Scientist: The target is bacterial inosine-5'-monophosphate dehydrogenase: MIAVREMIRKKGDEVWSVSSDATVFEALKLMSDKNAGAVLVINDGKVAGILSERDCIRRLDLQGRASRETKVAEIMTTKVLYVESSQSLDECVAIMIDKNIRHLPVYEEGKLIGIISVRDALKEMVDYQKFMISQLEHYITGGGR

The starting design is a 63-residue minibinder: PLSDEERQASIARFRALVDLWDNGGDYDPDDPDDRAQLASAREIVAMFERNENAEVLAMPPAQ

Co-folded model of the target and the binder:
Amino acid sequence: MIAVREMIRKKGDEVWSVSSDATVFEALKLMSDKNAGAVLVINDGKVAGILSERDCIRRLDLQGRASRETKVAEIMTTKVLYVESSQSLDECVAIMIDKNIRHLPVYEEGKLIGIISVRDALKEMVDYQKFMISQLEHYITGGGR
Amino acid sequence: PLSDEERQASIARFRALVDLWDNGGDYDPDDPDDRAQLASAREIVAMFERNENAEVLAMPPAQ
């Protein structure tokens, strides 16, 4: 199955980030402008956390806070799991399912090179299954003998 | 080539991933591409549940 490196090559290596001092409003605007479900929180070139739209819904509403008055550091996820670019799509998906994680940063030789979402992973798996189904249909209907 | 056990694990992961996306992943119901992908994914899951595509997942051995 496809390696995560190839997924980043196909999707693009764009990673959107804010500092931990940014407001949640600024993070949400960046997510909206870039059509991204999450942003990384980076301080001094180092990943400090991740913030998703899902996190904002759950953590702002429950705390009764306005997004313009809440800093990302107050609600971000700080235990950020990641994958190496050499790992397979299957390994990436296993982590997402086992840990209930919807976004995974991708590293190659210590360098952040991208981020994979559940959407990205599912698109690749759907494409793979469609290809496999198409090959079987061709084999059964016309190619077998 | 995938063993029967590996094939079943792959099907289970695919089903779980579809559920993870549908339940608050970055799925956008207003995006027609996302709707089409979810529909395709669910059709594939239904095929797996009927065991109609077990041979597709197992691909004939290369040898």

Where do they meet?

Colleague: Two binder helices cover a hydrophobic, mostly helical patch that includes target V93, I97, V118, L122, M125 and V126. The target's charged D90, R102 and R119 offer polar contacts around it. Structures and outcomes alike are computed rather than measured, each effect coming from a comparison of predicted interfaces.

Scientist: Does the binder gain or lose affinity with I44Q?

Colleague: It is predicted to lose affinity, so I44 stays. This isoleucine in helix 2 rests against target V126 and Q129, whereas glutamine only grazes them and K130. A polar amide probably makes a poorer cover for the valine.

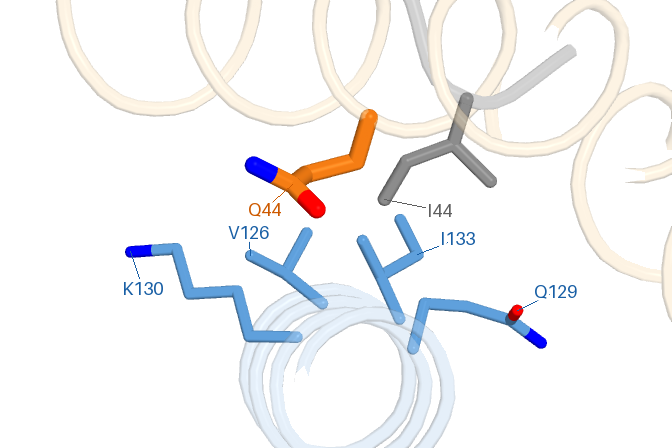
I44Q beside target V126, Q129, K130 and I133, with the old side chain gray, the new one orange and target residues blue. Only one of the repeated predictions is pictured each time, with dashes for its possible hydrogen bonds; a bond that most other predictions lack is treated as absent in the text.

Scientist: Is R13L an upgrade or a downgrade?

Colleague: A sideways move in predicted binding, so R13 remains. In helix 1, leucine keeps arginine's contacts with target V93, A94 and I97 but cannot form its salt bridge to D90. Binder D26 also loses polar links to target S117 and R119, apparently at little net cost.

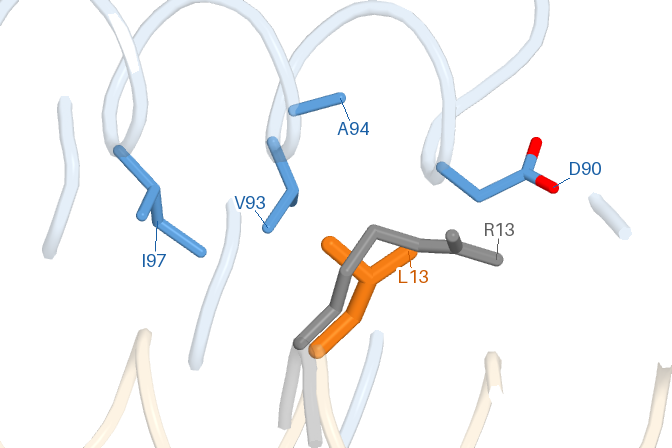
R13L with target D90, V93, A94 and I97.

Scientist: Is F14W expected to increase affinity?

Colleague: Yes, an increase is expected, making this the best design so far. Both rings reach from helix 1 to target L122, M125 and V126, but tryptophan extends to Q129, which binder F48 releases. The broader ring may explain the gain, though binder L20 also adds contacts with target N100 and R102.

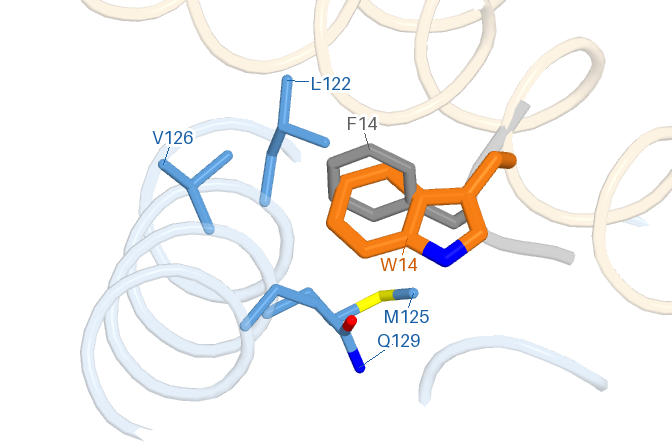
F14W with target L122, M125, V126 and Q129.

Scientist: With W14 in place, how does V18I look?

Colleague: Promising: modelled binding improves, and I18 is carried forward. This helix 1 position touches target L122 before and after. The extra carbon may fill the space more snugly, but no new contact accounts for the gain.

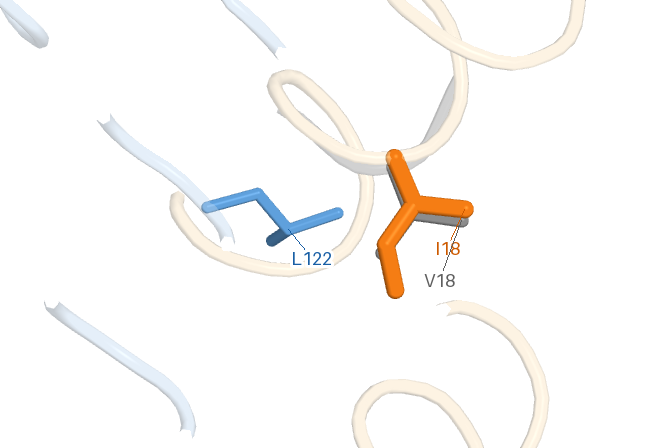
V18I beside target L122.

Scientist: Does P61M gain or lose affinity against the best design so far?

Colleague: Neither; predicted affinity is conserved, and P61 stays. The proline, in the binder's tail, has no lasting contact, while methionine reaches target M125. Binder W14 and L17 already cover that residue, perhaps leaving little to gain.

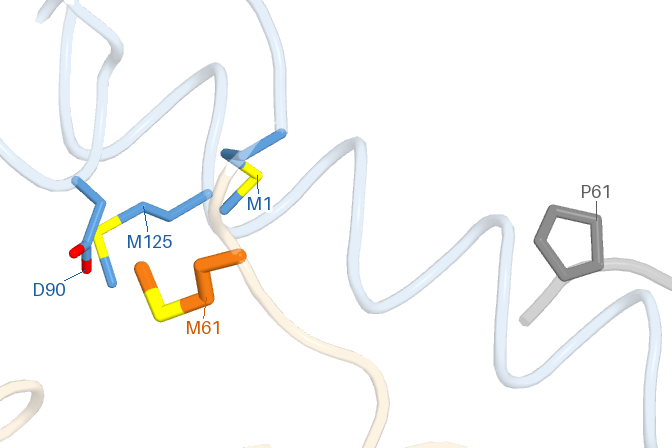
P61M near target M1, D90 and M125, with the old binder laid onto the new pose.

Scientist: Is the next step, Q37L, an upgrade or a downgrade?

Colleague: A predicted upgrade, so L37 joins W14 and I18. Glutamine in helix 2 touches target K123 and hydrogen-bonds to the backbone of R119. Leucine lies against both and adds V126. Arginine and lysine have long hydrocarbon stems, and nonpolar contact here seems to outweigh the lost polar links, including binder D26's salt bridge to target R119.

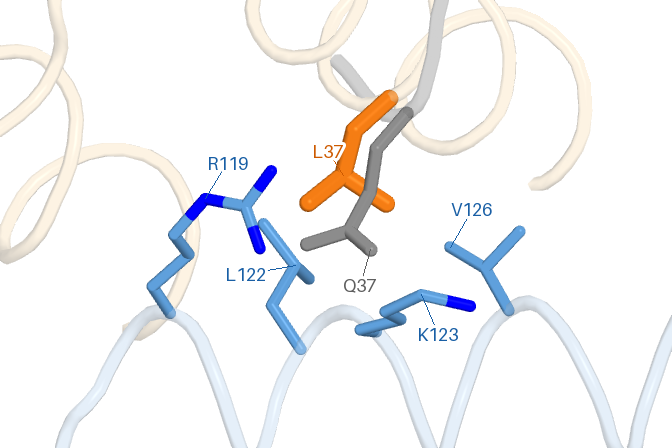
Q37L with target R119, L122, K123 and V126.

Scientist: Should D26E increase affinity?

Colleague: No change is expected, and D26 is retained. This loop aspartate now only brushes target G37, E53, H103 and R119. The longer glutamate settles against H103, but small gains may be offset by losses such as binder N23's backbone hydrogen bond to target R102.

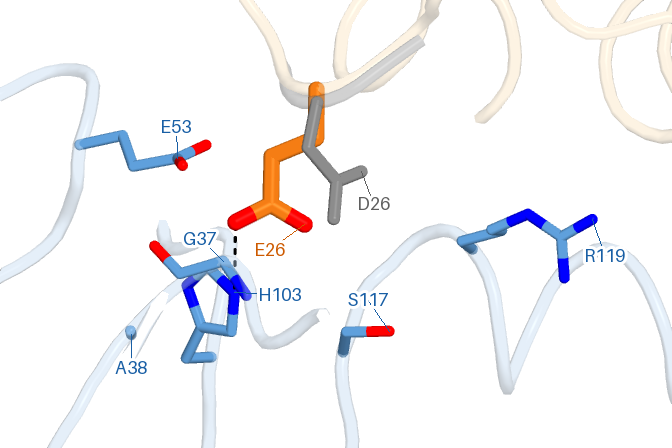
D26E near target G37, E53, H103 and R119.

Scientist: How does L17I look for binding?

Colleague: Unremarkable, with predicted binding unchanged, so L17 stays. From helix 1, leucine meets target V93, I97, V118, A121, L122 and M125. Isoleucine gives up V93, A121 and L122 but finds M96, suggesting that this hydrophobic patch accepts either shape.

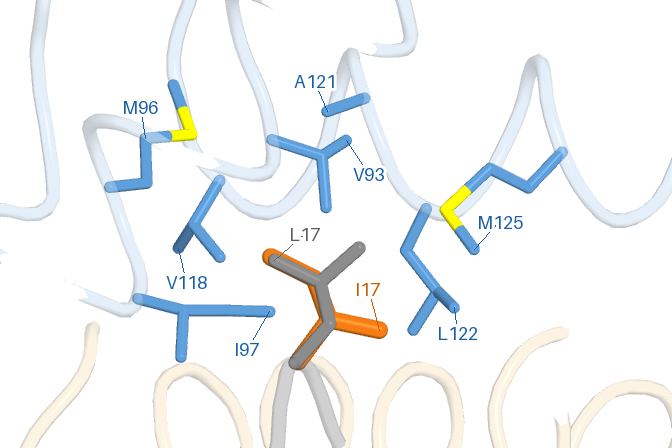
L17I among target V93, M96, I97, V118, A121, L122 and M125.

Scientist: Is affinity gained or lost with A41L?

Colleague: Lost, by the prediction, so A41 remains. Alanine in helix 2 touches target L122, and leucine adds V126. However, binder W14 and I18 both lose contact with target L122, so the larger side chain probably crowds its neighbors off the surface.

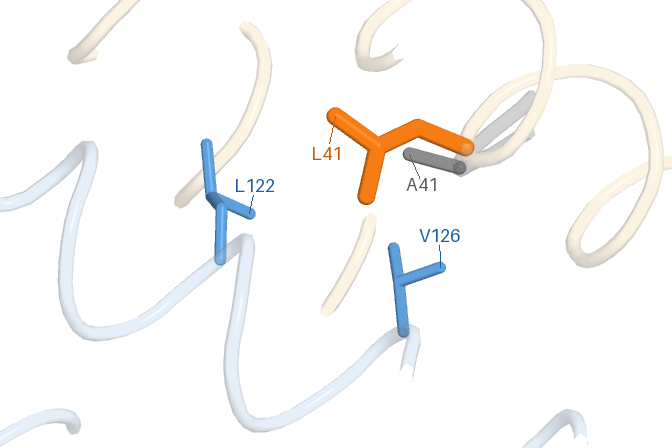
A41L beside target L122 and V126.

Scientist: Would V56M be an upgrade or a downgrade?

Colleague: Neither in the model, and V56 is kept. This loop valine leans on target I133 and L136. Methionine also reaches E137, but a charged carboxylate presumably offers a nonpolar side chain little.

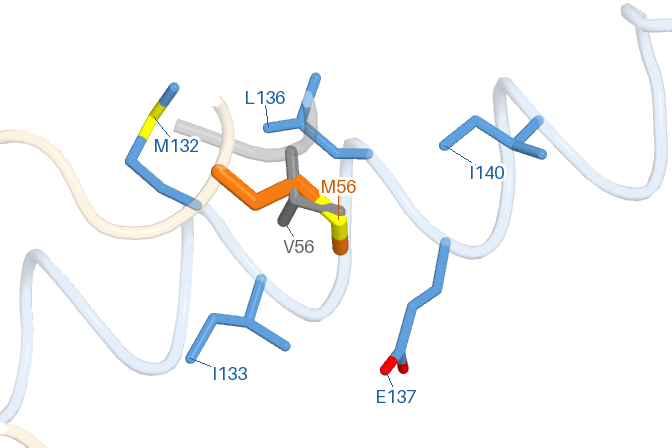
V56M near target I133, L136 and E137.

Scientist: Is L37F expected to raise affinity?

Colleague: No, a decrease is expected, so L37 stays. Of leucine's target partners R119, K123 and V126, phenylalanine keeps only K123. Hydrophobicity alone seems insufficient here: leucine apparently fits better than either polar glutamine or a rigid ring.

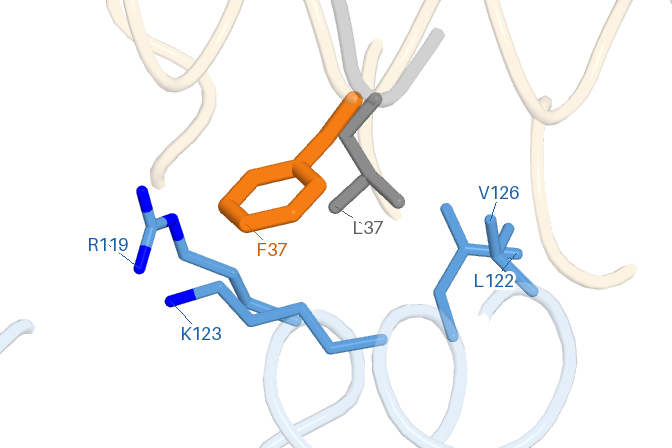
L37F with target R119, L122, K123 and V126.

Scientist: How does A16L look?

Colleague: Computed binding is unchanged, and A16 stays. Either side chain touches only target I97 from helix 1, so the added bulk finds no new partner.

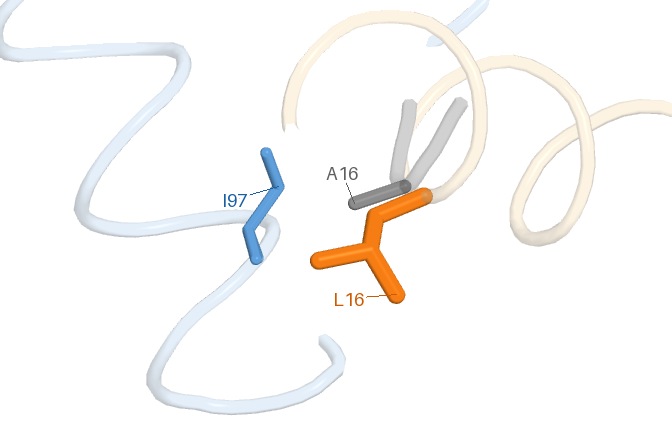
A16L beside target I97.

Scientist: Does the R13F variant gain or lose affinity?

Colleague: Predicted affinity holds level, so R13 remains. Phenylalanine trades the salt bridge to target D90 for contacts with I97 and M125, while binder L17 and I18 lose some packing. As with leucine here, nonpolar contact appears to compensate for the losses without exceeding them.

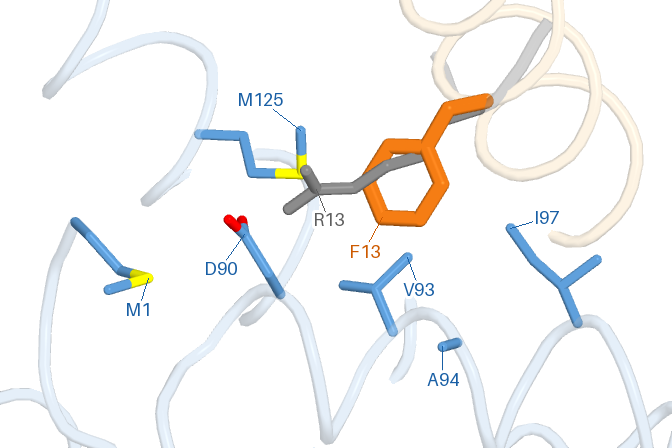
R13F with target D90, V93, I97 and M125.

Scientist: Is F48T an upgrade or a downgrade?

Colleague: It is modelled as a sideways move, and F48 is retained. In the best design so far, this helix 2 ring only skims target Q129. Threonine makes no persistent contact, but there seems little to lose.

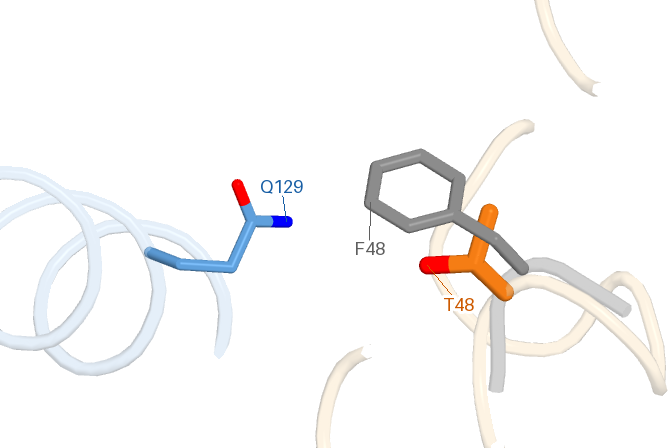
F48T near target Q129.

Scientist: Should W21K increase affinity?

Colleague: No, a large decrease is expected, so W21 stays. Tryptophan in helix 1 covers target V118, R119 and L122. Lysine loses V118 and puts a positive charge beside R119, probably adding repulsion to poorer packing. Backbone hydrogen bonds from binder N23 and G24 to target R102 and R54 also disappear.

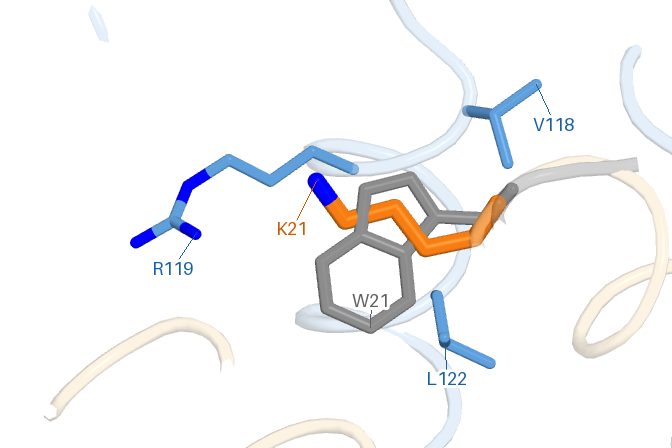
W21K with target V118, R119 and L122.

Scientist: And how does W21S look?

Colleague: Poor; predicted binding deteriorates, and W21 is kept. Serine scarcely reaches target V118, R119 and L122, and new hydrogen bonds from binder D26 do not rescue it. Together, the two substitutions suggest that losing the ring is costly and introducing a like charge costs more.

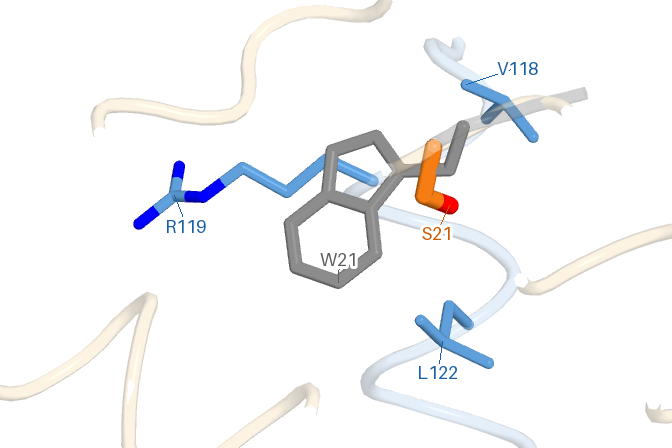
W21S with target V118, R119 and L122.

Scientist: Does A41W gain or lose affinity?

Colleague: It loses predicted affinity, so A41 remains. Despite its size, tryptophan makes only glancing contact with target L122 and V126. As with leucine here, binder L17 and I18 lose target A121 and L122 respectively, again suggesting too little room.

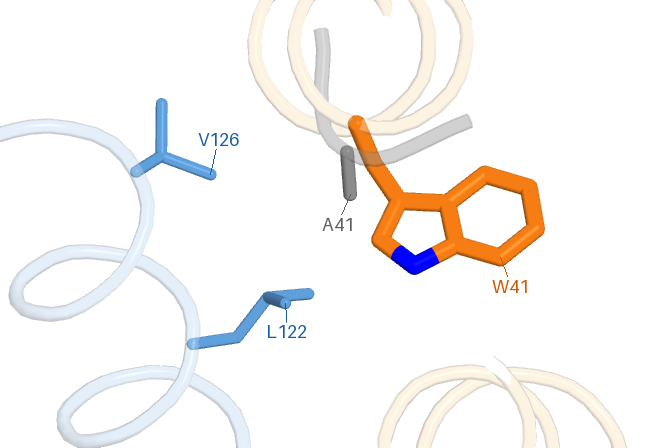
A41W beside target L122 and V126.

Scientist: Is V56E an upgrade or a downgrade?

Colleague: Neither; computed binding is about the same, and V56 stays. Glutamate keeps the contact with target L136 and drops I133. With methionine also tolerated, this loop position appears undemanding.

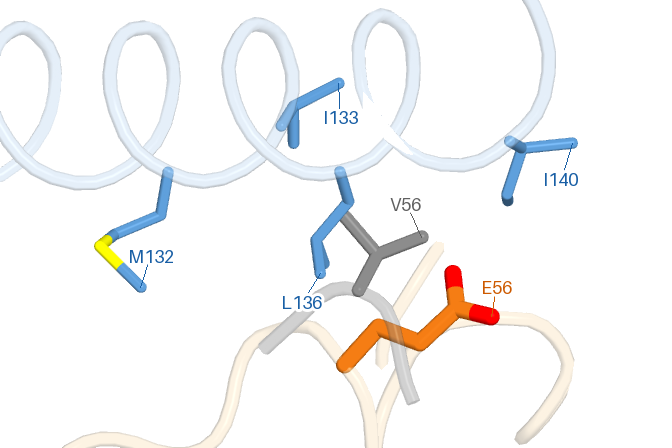
V56E near target M132, I133, L136 and I140.

Scientist: Which design is best overall?

Colleague: F14W/V18I/Q37L, which has a confidently modelled interface and is predicted to bind far better than the start: PLSDEERQASIARWRALIDLWDNGGDYDPDDPDDRALLASAREIVAMFERNENAEVLAMPPAQ

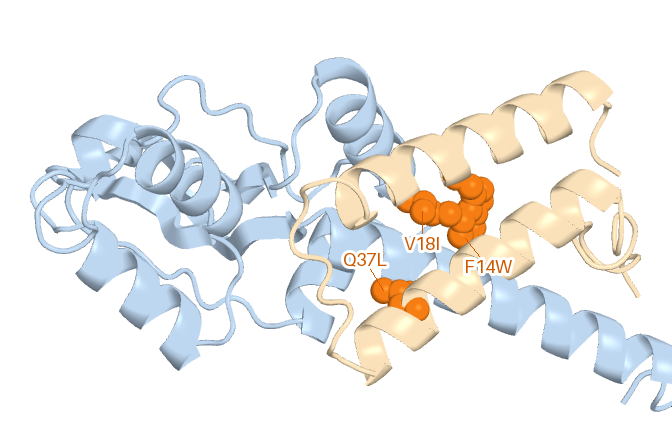
The whole complex, with the target pale blue, the binder pale orange and the F14W/V18I/Q37L side chains as orange spheres.

Scientist: What does this target want from a binder?

Colleague: The predictions favor closely fitted hydrophobic side chains over the target helix from V118 to Q129. On binder helix 1, that means large aromatic rings at W14 and W21, isoleucine at 18, and leucine or isoleucine at 17. On helix 2, it means aliphatic L37 and I44, with a small A41 that leaves room around target L122.

Binder positions 13, 16, 26, 48, 56 and 61 tolerate the substitutions tried, without benefit. The predictions argue against bulk at 41, phenylalanine at 37, glutamine at 44 and giving up the ring at 21, especially for a positive charge beside target R119.